The target was a zinc/iron-chelating domain-containing protein from Thermoprotei, possibly a single domain of it, with the sequence: MYVKPLCPKNCFKCCLNTEMILAPSDIAKLEALGFSKDEFTYFDGFFWRLRNINGKCVFLNDKGKCTIYRYRPLGCRAYPVIYVEGLGFTFDEECPAINTLTTKDLAIGKELIKKILSEYGIKL

The starting binder was a nanobody (VHH) of 116 residues: QVQLVESGGGLVQPRGSLRLSCAASGFDFSSYLMSWYRQAPGKEREMVSTIFDYGRKTNYSDSVKGRFTISRDNAKNTVYLHMNSLKPEDTAVYYCNAPASDDDPWGQGTQVTVSS

Computed backbone of the complex, before any changes:
Amino acid sequence: MYVKPLCPKNCFKCCLNTEMILAPSDIAKLEALGFSKDEFTYFDGFFWRLRNINGKCVFLNDKGKCTIYRYRPLGCRAYPVIYVEGLGFTFDEECPAINTLTTKDLAIGKELIKKILSEYGIKL
Amino acid sequence: QVQLVESGGGLVQPRGSLRLSCAASGFDFSSYLMSWYRQAPGKEREMVSTIFDYGRKTNYSDSVKGRFTISRDNAKNTVYLHMNSLKPEDTAVYYCNAPASDDDPWGQGTQVTVSS
């Protein structure tokens, strides 16, 4: 289950300076591939988040490819659908492909975000 | 379109060895983690080994660690699984996989049968 934006050719903006929250299940899946938790996460005092190296997601290579794309975190599967406290579910306006999303994409993104938060004991 | 073709399986005696190959096409092979999976009759498909070029990382399931070796040749778009000290419980269909897209197909796999 994943959101399907029509991304520009070679776009990787969503992987630059990411603050993506990682569900516990995302962490377990990537550890099963052989990655150490410390390589790809940091704890912000509340959530585990995806780590950057030199302003780029740790899994983004020099060719602009996500090296583990099919295994990407739930939040990356939901993006550009996001949840903003006080506003609710919306699209990240920094994504150049938000106008290509459908109401089905929004519904899928909501379910993915709810799953992330439910793993932290948060019910929307 | 991602295509993965496994080969090198066969019938082998216990403590024997096999080398599996997976020829890949339709994606930028060198950019991705590659993996081997296996599926025994009546069981779910399980990960066996992964290889990731950055940092020369490899990973193995506990059941094969020390006996199997994964390697890749980026010039040939090929990933290998060298299997040594084979046991009857290694009998399965073996599949390779690449995480290049959300709809990456599984290949037909290659059958490994370890007899007594």
């Amino acid at each position: 289950m994943y959101v399907k934006p029509l991304c520009p050719k070679n776009c990787f903006k969503c992987c630059l300076n990411t603050e993506m929250i990682l569900a516990p299940s995302d962490i377990a899946k990537l550890e099963a591939l052989g990655f150490s938790k410390d390589e790809f996460t940091y704890f912000d005092g509340f959530f585990w988040r995806l780590r950057n190296i030199n302003g780029k997601c740790v899994f983004l290579n020099d060719k602009g490819k996500c090296t583990i794309y099919r295994y990407r975190p739930l939040g990356c599967r939901a993006y550009p659908v996001i949840y903003v406290e006080g506003l609710g579910f919306t699209f990240d306006e920094e994504c150049p492909a938000i106008n290509t999303l459908t109401t089905k994409d929004l519904a899928i993104g909501k379910e993915l975000i709810k799953k992330i938060l439910s793993e932290y004991g948060i019910k929307l | 379109q991602v295509q993965l073709v496994e080969s090198g399986g066969g019938l082998v005696q216990p403590r024997g060895s096999l080398r599996l190959s997976c020829a890949a096409s339709g994606f930028d092979f060198s950019s991705y983690l590659m993996s081997w999976y296996r599926q025994a009759p009546g069981k779910e498909r399980e990960m066996v080994s992964t290889i990731f070029d950055y940092g020369r990382k490899t990973n193995y399931s506990d059941s094969v660690k020390g006996r199997f070796t994964i390697s890749r040749d980026n010039a040939k778009n090929t990933v290998y699984l060298h299997m040594n000290s084979l046991k009857p419980e290694d009998t399965a269909v073996y599949y390779c996989n690449a995480p290049a897209s959300d709809d990456d197909p599984w290949g037909q796999g290659t059958q490994v049968t370890v007899s007594s």

The site on the target consisted mostly of loops. It combined a hydrophobic patch, formed by Leu33, Phe35 and Ile68, with a stretch from Asn61 to Arg72 that offered exposed backbone and several basic side chains. Tyr2 and the helical Arg77 completed it. Residues are numbered sequentially along each chain, not by an antibody scheme. All structures and effects on binding described here came from computation rather than experiment.

In the starting model, the binder's CDR1 lay against target residues Asn61 to Ile68 and reached the hydrophobic patch. CDR2 and framework residue Met47 covered the region around target Leu33, while framework Tyr37 hydrogen bonded to target Tyr71. CDR3 paired with the backbone of target Tyr69 and Arg70 and extended to Arg72 and Arg77. Each mutant carried one or more substitutions in the binder and was compared with the current lead, initially the starting design.

The first mutant combined Tyr32Asn and Leu33Phe in CDR1 with Ser101Arg in CDR3, and its predicted binding fell far below that of the current lead. Binder Tyr32 had rested on target Thr67. Binder Leu33 had packed into the hydrophobic patch while pairing its backbone with Thr67, and Ser101 had only grazed target Tyr69 and Arg70. The mutant could not be placed reliably on the target, so its contacts were unknown and no single substitution could be blamed.

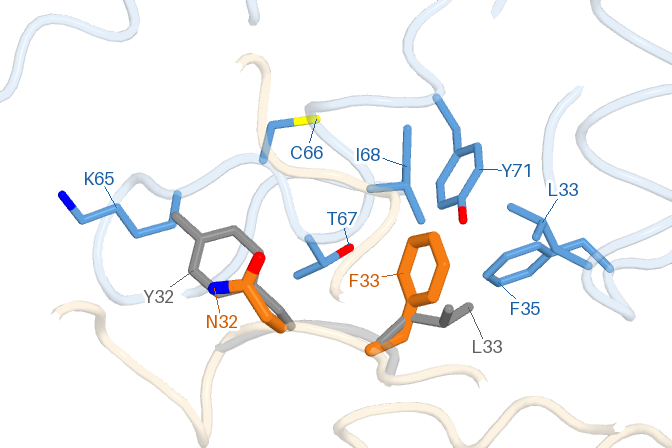
Leu33Phe and Tyr32Asn, laid onto the earlier design's pose near target Leu33, Phe35, Thr67 and Ile68, with old side chains in gray, new ones in orange and target residues in blue. Here and below, any dashes link polar atoms that lie close in one sampled model; the discussion ignores those that don't recur across predictions.

Asp53Ala, in CDR2, presumably made the binder far inferior to the current lead. The aspartate had made no persistent contact with the target, yet the alanine mutant had no dependable bound arrangement. The contacts did not explain this result.

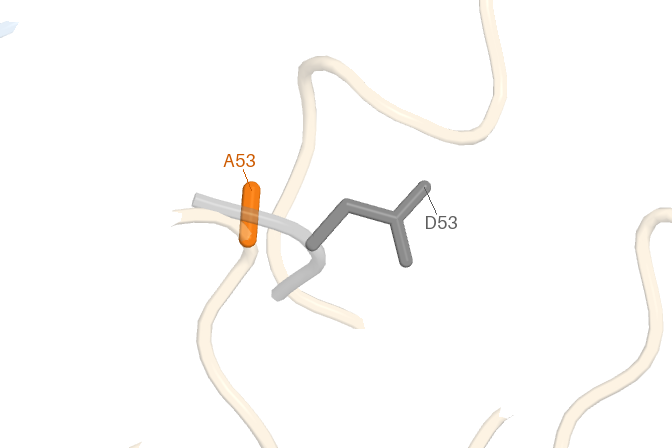
Asp53Ala, with no target residue close enough to be drawn.

Tyr32His was modelled next and appeared to impair binding severely. Histidine kept an aromatic ring in CDR1, but one smaller and more polar than the tyrosine that had lain against target Thr67. The binder's position became uncertain, suggesting that aromatic character alone was not enough here.

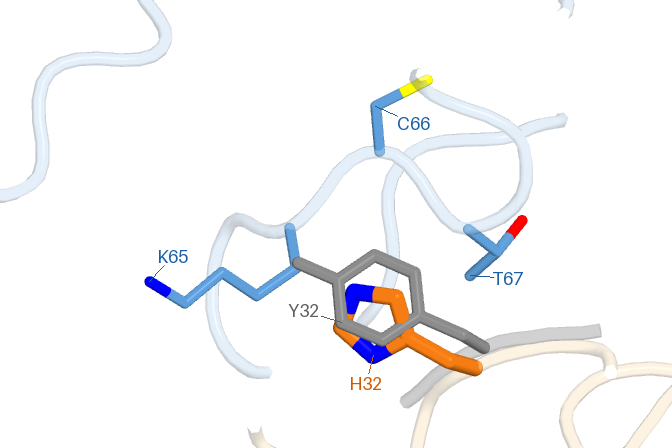
Tyr32His, laid onto the earlier design's pose beside target Lys65, Cys66 and Thr67.

Carrying Pro99Asp, the binder was expected to bind much more weakly than the current lead. This CDR3 proline had packed against target Ile68, Arg70 and Tyr71, with backbone hydrogen bonds to Tyr69 and Arg70. No trustworthy complex emerged for the mutant. A carboxylate is costly to remove from water, and it probably suited this close, largely nonpolar contact poorly despite the nearby arginine.

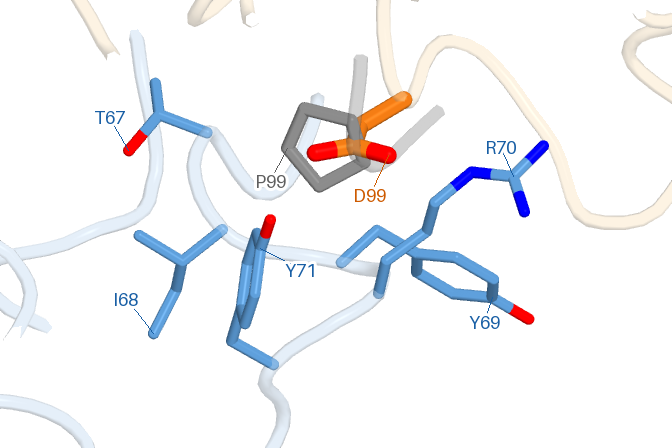
Pro99Asp beside target residues Thr67 to Tyr71.

The Leu33Phe mutant, now without accompanying substitutions, greatly underperformed the current lead in predicted binding. The leucine's fit against target Leu33, Phe35 and Ile68 gave way to an unresolved binding mode. Phenylalanine is also hydrophobic, so its larger, rigid ring was the likely difficulty. This substitution was sufficient for a loss like that of the first mutant, although the other two were not thereby shown to be harmless.

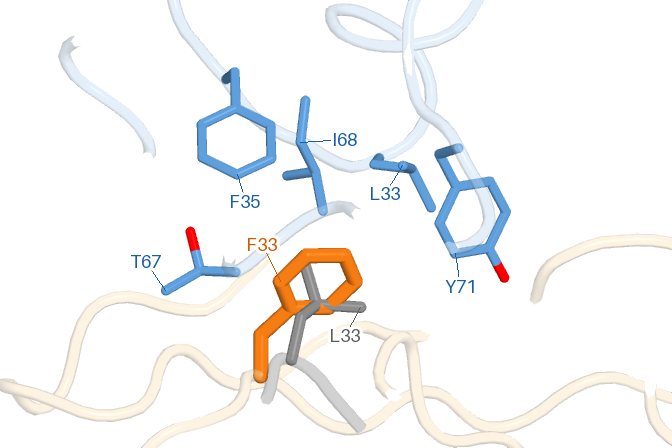
Leu33Phe among target Leu33, Phe35, Thr67, Ile68 and Tyr71.

Asn59Phe, in CDR2, presumably left the binder inferior to the current lead. The asparagine had hydrogen bonded to the backbone of target Ala32 and packed against target Leu33 and Gly34. Phenylalanine preserved the packing but could not supply the hydrogen bond. Elsewhere, binder Ala98 gained a backbone hydrogen bond to target Arg70, while the Leu33 residues of the two chains lost contact. The position seemed better served by a polar group able to engage the target backbone.

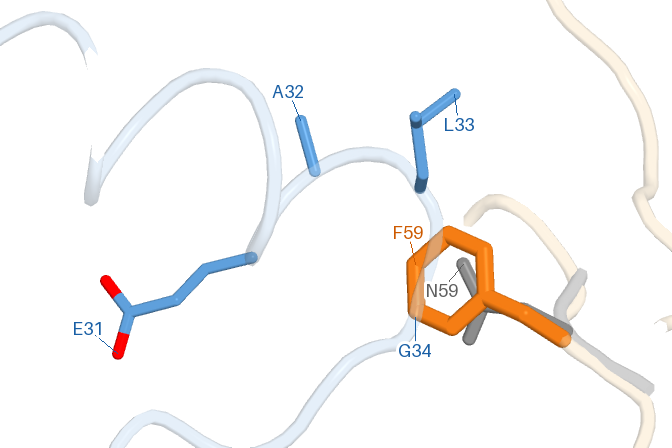
Asn59Phe beside target Glu31, Ala32, Leu33 and Gly34.

When Ser101Gln was modelled, it appeared to weaken binding sharply. The CDR3 serine had made only marginal contact with target Tyr69 and Arg70, and the mutant could not be positioned with confidence. The longer side chain may have disturbed the loop, but the contacts gave no clear explanation.

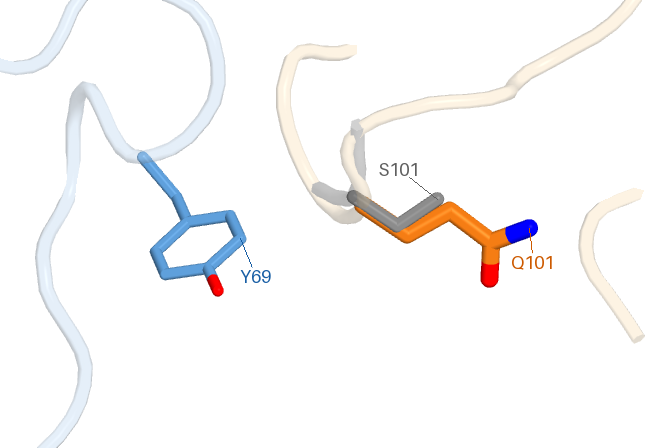
Ser101Gln near target Tyr69.

With Pro99Tyr, the binder was computed to be greatly impaired relative to the current lead. As with aspartate at this position, no reliable complex was obtained. Since residue 99 lay close enough to pair with the backbone of target Tyr69 and Arg70, there was probably too little room for a large ring against Ile68 and Tyr71.

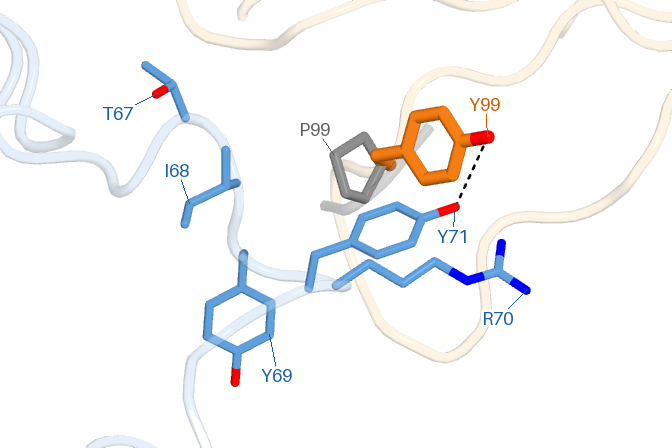
Pro99Tyr beside target residues Thr67 to Tyr71.

A mutant combining Gly55Asp and Arg56Gly in CDR2 with Pro99Ala in CDR3 outperformed the current lead in predicted binding. Neither CDR2 position made steady contact with the target before or after substitution. Ala99 retained the backbone hydrogen bonds to target Tyr69 and Arg70 and the packing against Ile68 and Tyr71, giving up only the packing on Arg70. Binder Asn97 now lay against that arginine, and binder Tyr32 reached target Lys65. Binder Asp53 came to rest on target Thr67, which binder Phe52 no longer touched.

Alanine thus appeared to fit where aspartate and tyrosine had not, consistent with a need for a small nonpolar residue. The more negative CDR2 might also have complemented the basic site, but the individual contributions could not be separated. All three substitutions were carried forward in the new lead.

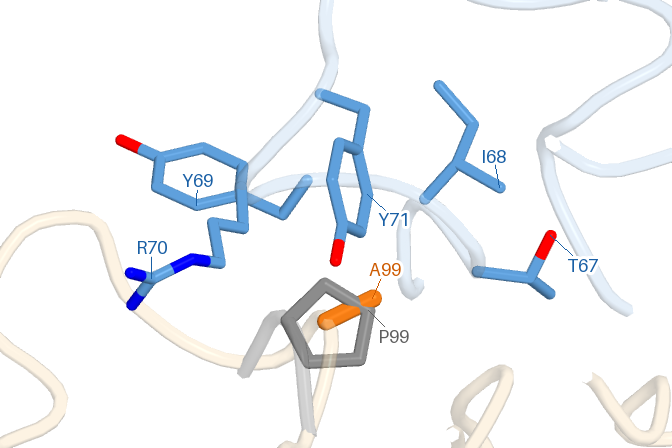
Pro99Ala beside target residues Thr67 to Tyr71.

Ser31Thr, in CDR1, presumably made binding far poorer than that of the current lead. The serine had hydrogen bonded to target Asn61 and packed against Lys65, whereas threonine kept only the packing. The neighbouring binder residues also lost contacts: Ser30 its hydrogen bond to target Lys63, and Tyr32 its packing on Lys65. Although the hydroxyl group was conserved, the added methyl group apparently shifted this closely fitted part of the loop.

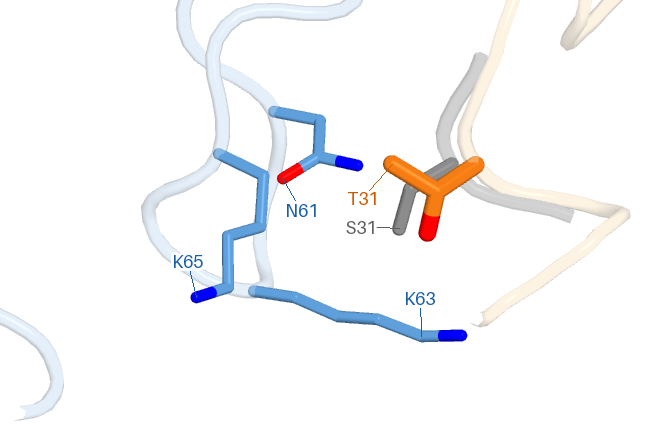
Ser31Thr beside target Asn61, Lys63 and Lys65.

Tyr32Gln and Ser35Trp in CDR1 were modelled together with Asp102Glu in CDR3, and appeared to impair binding heavily. In the current lead, Tyr32 covered target Lys65, Cys66 and Thr67, and Ser35 lightly touched target Tyr71. Asp102 packed against target Tyr2 and formed salt bridges with Arg72 and Arg77. The mutant had no well-defined placement. Loss of the tyrosine ring and crowding by tryptophan were both plausible causes, but neither was isolated.

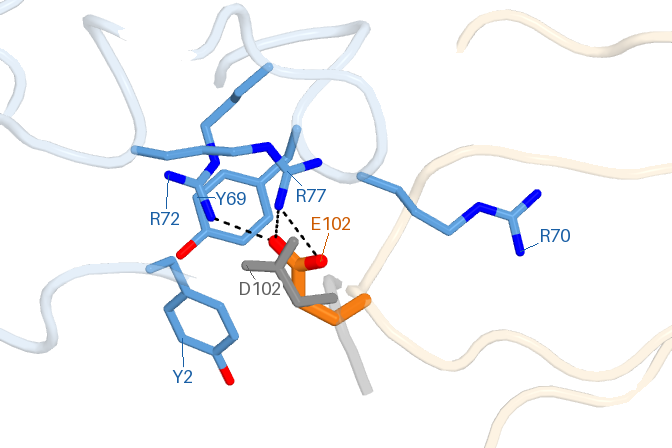
Asp102Glu among target Tyr2, Tyr69, Arg70, Arg72 and Arg77.

Bearing Asp102Tyr, the binder was predicted to bind less well than the current lead. The tyrosine packed against target Tyr2, Arg70 and Arg77 and made a backbone hydrogen bond to Arg70, while binder Asp103 gained contact with Tyr2. The salt bridges to Arg72 and Arg77 were lost, however. The added packing seemingly could not compensate for removing a negative charge from these arginines.

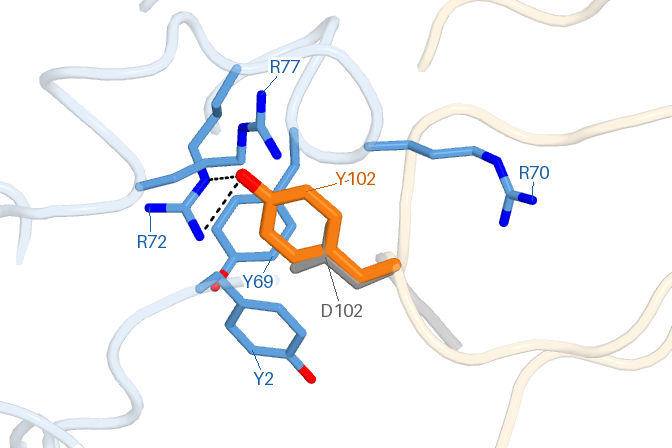
Asp102Tyr among target Tyr2, Tyr69, Arg70, Arg72 and Arg77.

The computed binding of the Leu33Thr mutant fell well short of the current lead, by a large margin. Threonine kept the backbone pairing with target Thr67 and added a side-chain hydrogen bond to that residue's backbone, but lost the packing against target Leu33, Phe35 and Ile68. The short, polar side chain presumably left the hydrophobic patch uncovered, a cost that the new hydrogen bond did not repay.

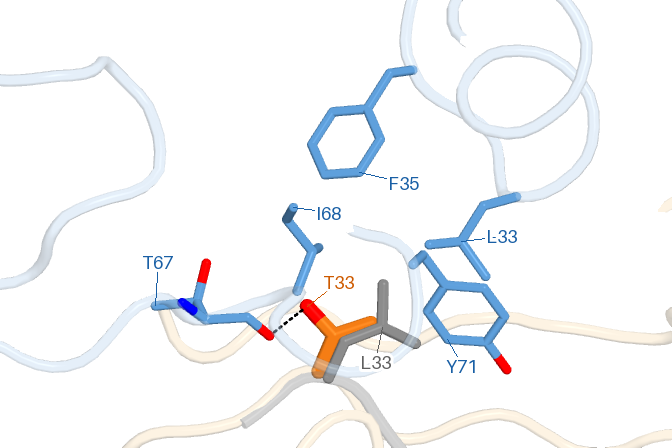
Leu33Thr among target Leu33, Phe35, Thr67, Ile68 and Tyr71.

Together, Asp28Gln in CDR1, Tyr54Leu in CDR2 and Asp102Glu in CDR3 presumably made the binder inferior to the current lead. Gln28 only brushed target Lys63 and Lys65, where aspartate had formed a salt bridge with Lys63. Position 54 had no stable contact as either residue. Glu102 preserved the packing on target Tyr2 and the salt bridges to Arg72 and Arg77 and added a backbone hydrogen bond to Arg70, while binder Asp103 also reached Tyr2. The missing salt bridge at position 28 was the most visible loss, although the combination left its share uncertain.

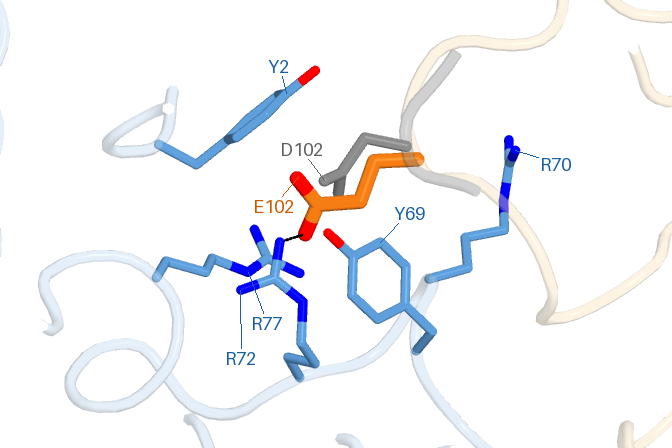
Asp102Glu with target Tyr2, Tyr69, Arg70, Arg72 and Arg77.

Modelling Leu33Trp indicated a large impairment of binding. The leucine's contacts with the hydrophobic patch and the Thr67 backbone were replaced by no credible arrangement. With phenylalanine and tryptophan apparently too bulky, and threonine too short and polar, this CDR1 position seemed to require both the shape and the hydrophobicity of leucine.

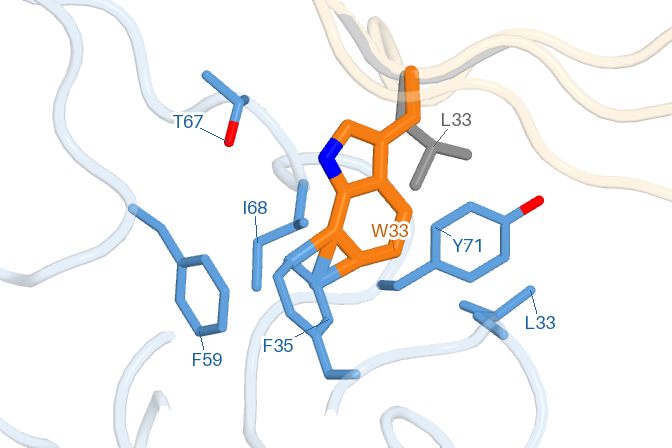
Leu33Trp among target Leu33, Phe35, Phe59, Thr67, Ile68 and Tyr71.

Carrying Asp28Val, the binder was expected to be weaker than the current lead. The salt bridge to target Lys63 disappeared, and valine formed no lasting contact in its place. This single substitution supported the inference that the charge at position 28 was useful, in agreement with the mutant containing Asp28Gln.

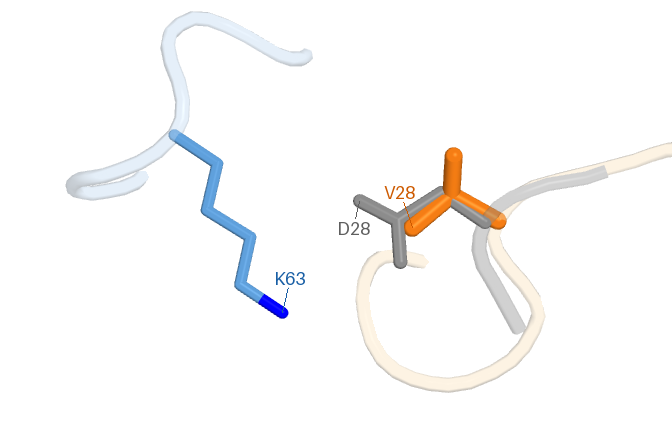
Asp28Val near target Lys63.

The Tyr54Asp mutant surpassed the current lead in modelled binding. Neither tyrosine nor aspartate made steady contact with the target from this CDR2 position, so direct interactions did not account for the gain. A change in loop conformation or a longer-range attraction to the basic site was possible, but neither was established. The substitution was retained in the new lead.

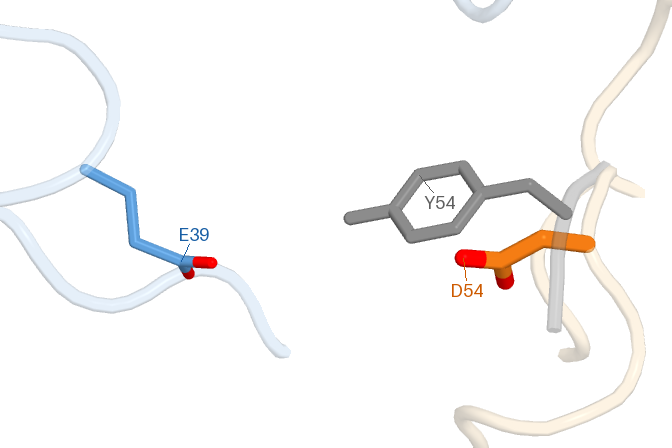
Tyr54Asp near target Glu39.

Ser101Asn presumably left binding on a par with the current lead. In that design, the serine made a backbone hydrogen bond to target Arg70, whereas asparagine only skimmed Tyr69 and Arg70. Binder Asn97 lost a hydrogen bond to Arg70, and binder Asp103 gained packing against target Tyr2. These changes may have roughly balanced. Asparagine was better tolerated than the longer glutamine had been, though in a different background, and serine was kept.

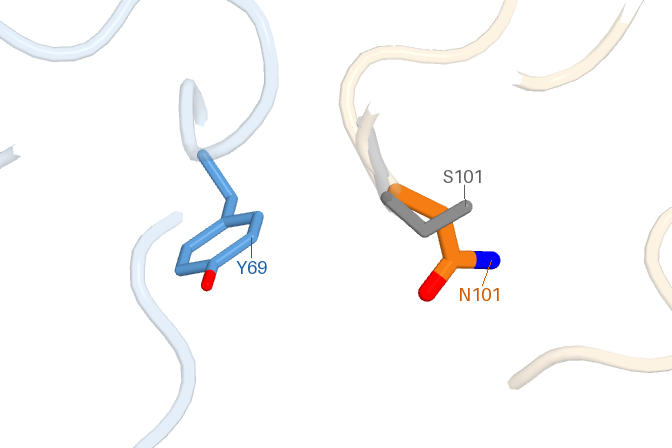
Ser101Asn near target Tyr69.

Asp53Ala was modelled again, this time in the current lead, and appeared to enhance binding. Alanine packed against target Thr67 as the aspartate now did, while binder Lys57 lost its salt bridge to target Glu39. The contacts alone did not explain the improvement. The same substitution had been strongly unfavourable in the starting design, where residue 53 had no steady contact and no aspartates followed it at positions 54 and 55. In the altered loop, alanine may have relieved repulsion among adjacent carboxylates or offered Thr67 a less polar surface. The substitution was carried forward.

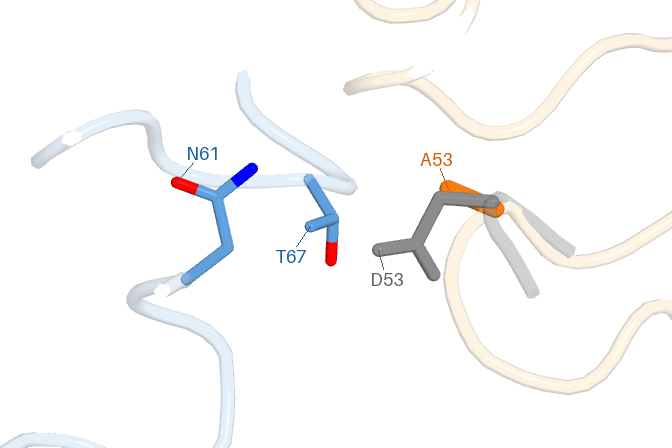
Asp53Ala beside target Asn61 and Thr67.

This mutant was the best design overall, with a confidently modelled interface and predicted binding far better than at the start. It carried Asp53Ala, Tyr54Asp, Gly55Asp, Arg56Gly and Pro99Ala, giving the sequence: QVQLVESGGGLVQPRGSLRLSCAASGFDFSSYLMSWYRQAPGKEREMVSTIFADDGKTNYSDSVKGRFTISRDNAKNTVYLHMNSLKPEDTAVYYCNAAASDDDPWGQGTQVTVSS

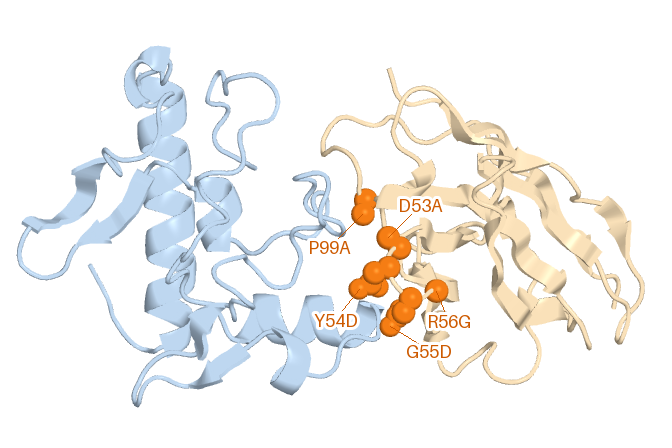
The final complex, with the target in pale blue, the binder in pale orange and side chains that differ from the start as orange spheres.

Taken together, the predictions favoured a binder that covered the target's hydrophobic patch with leucine at position 33 and paired its backbone with target Thr67, Tyr69 and Arg70 through positions 33 and 99. Position 99 was best small and nonpolar. In CDR1, serine at 31 suited target Asn61, and tyrosine at 32 suited the surface from Lys65 to Thr67. Asparagine at 59 supplied a hydrogen bond to the target's Ala32 backbone. Acidic residues were preferred at 28, facing target Lys63, and at 102, facing Arg72 and Arg77. Binder Ser35, Tyr37, Met47, Thr50, Phe52 and Asn97 also contributed to the final interface, but were not varied individually.

The predictions disfavoured aromatic or short polar residues at 33, bulk or negative charge at 99, branching at 31, replacement of Tyr32 and loss of either acidic contact. Long side chains at 101 also fared poorly in the starting background. Most of the retained changes lay in CDR2 residues 53 to 56, which had little direct contact with the target. There the predictions favoured aspartate at 54, and favoured alanine at 53 only in the design that already carried the other substitutions.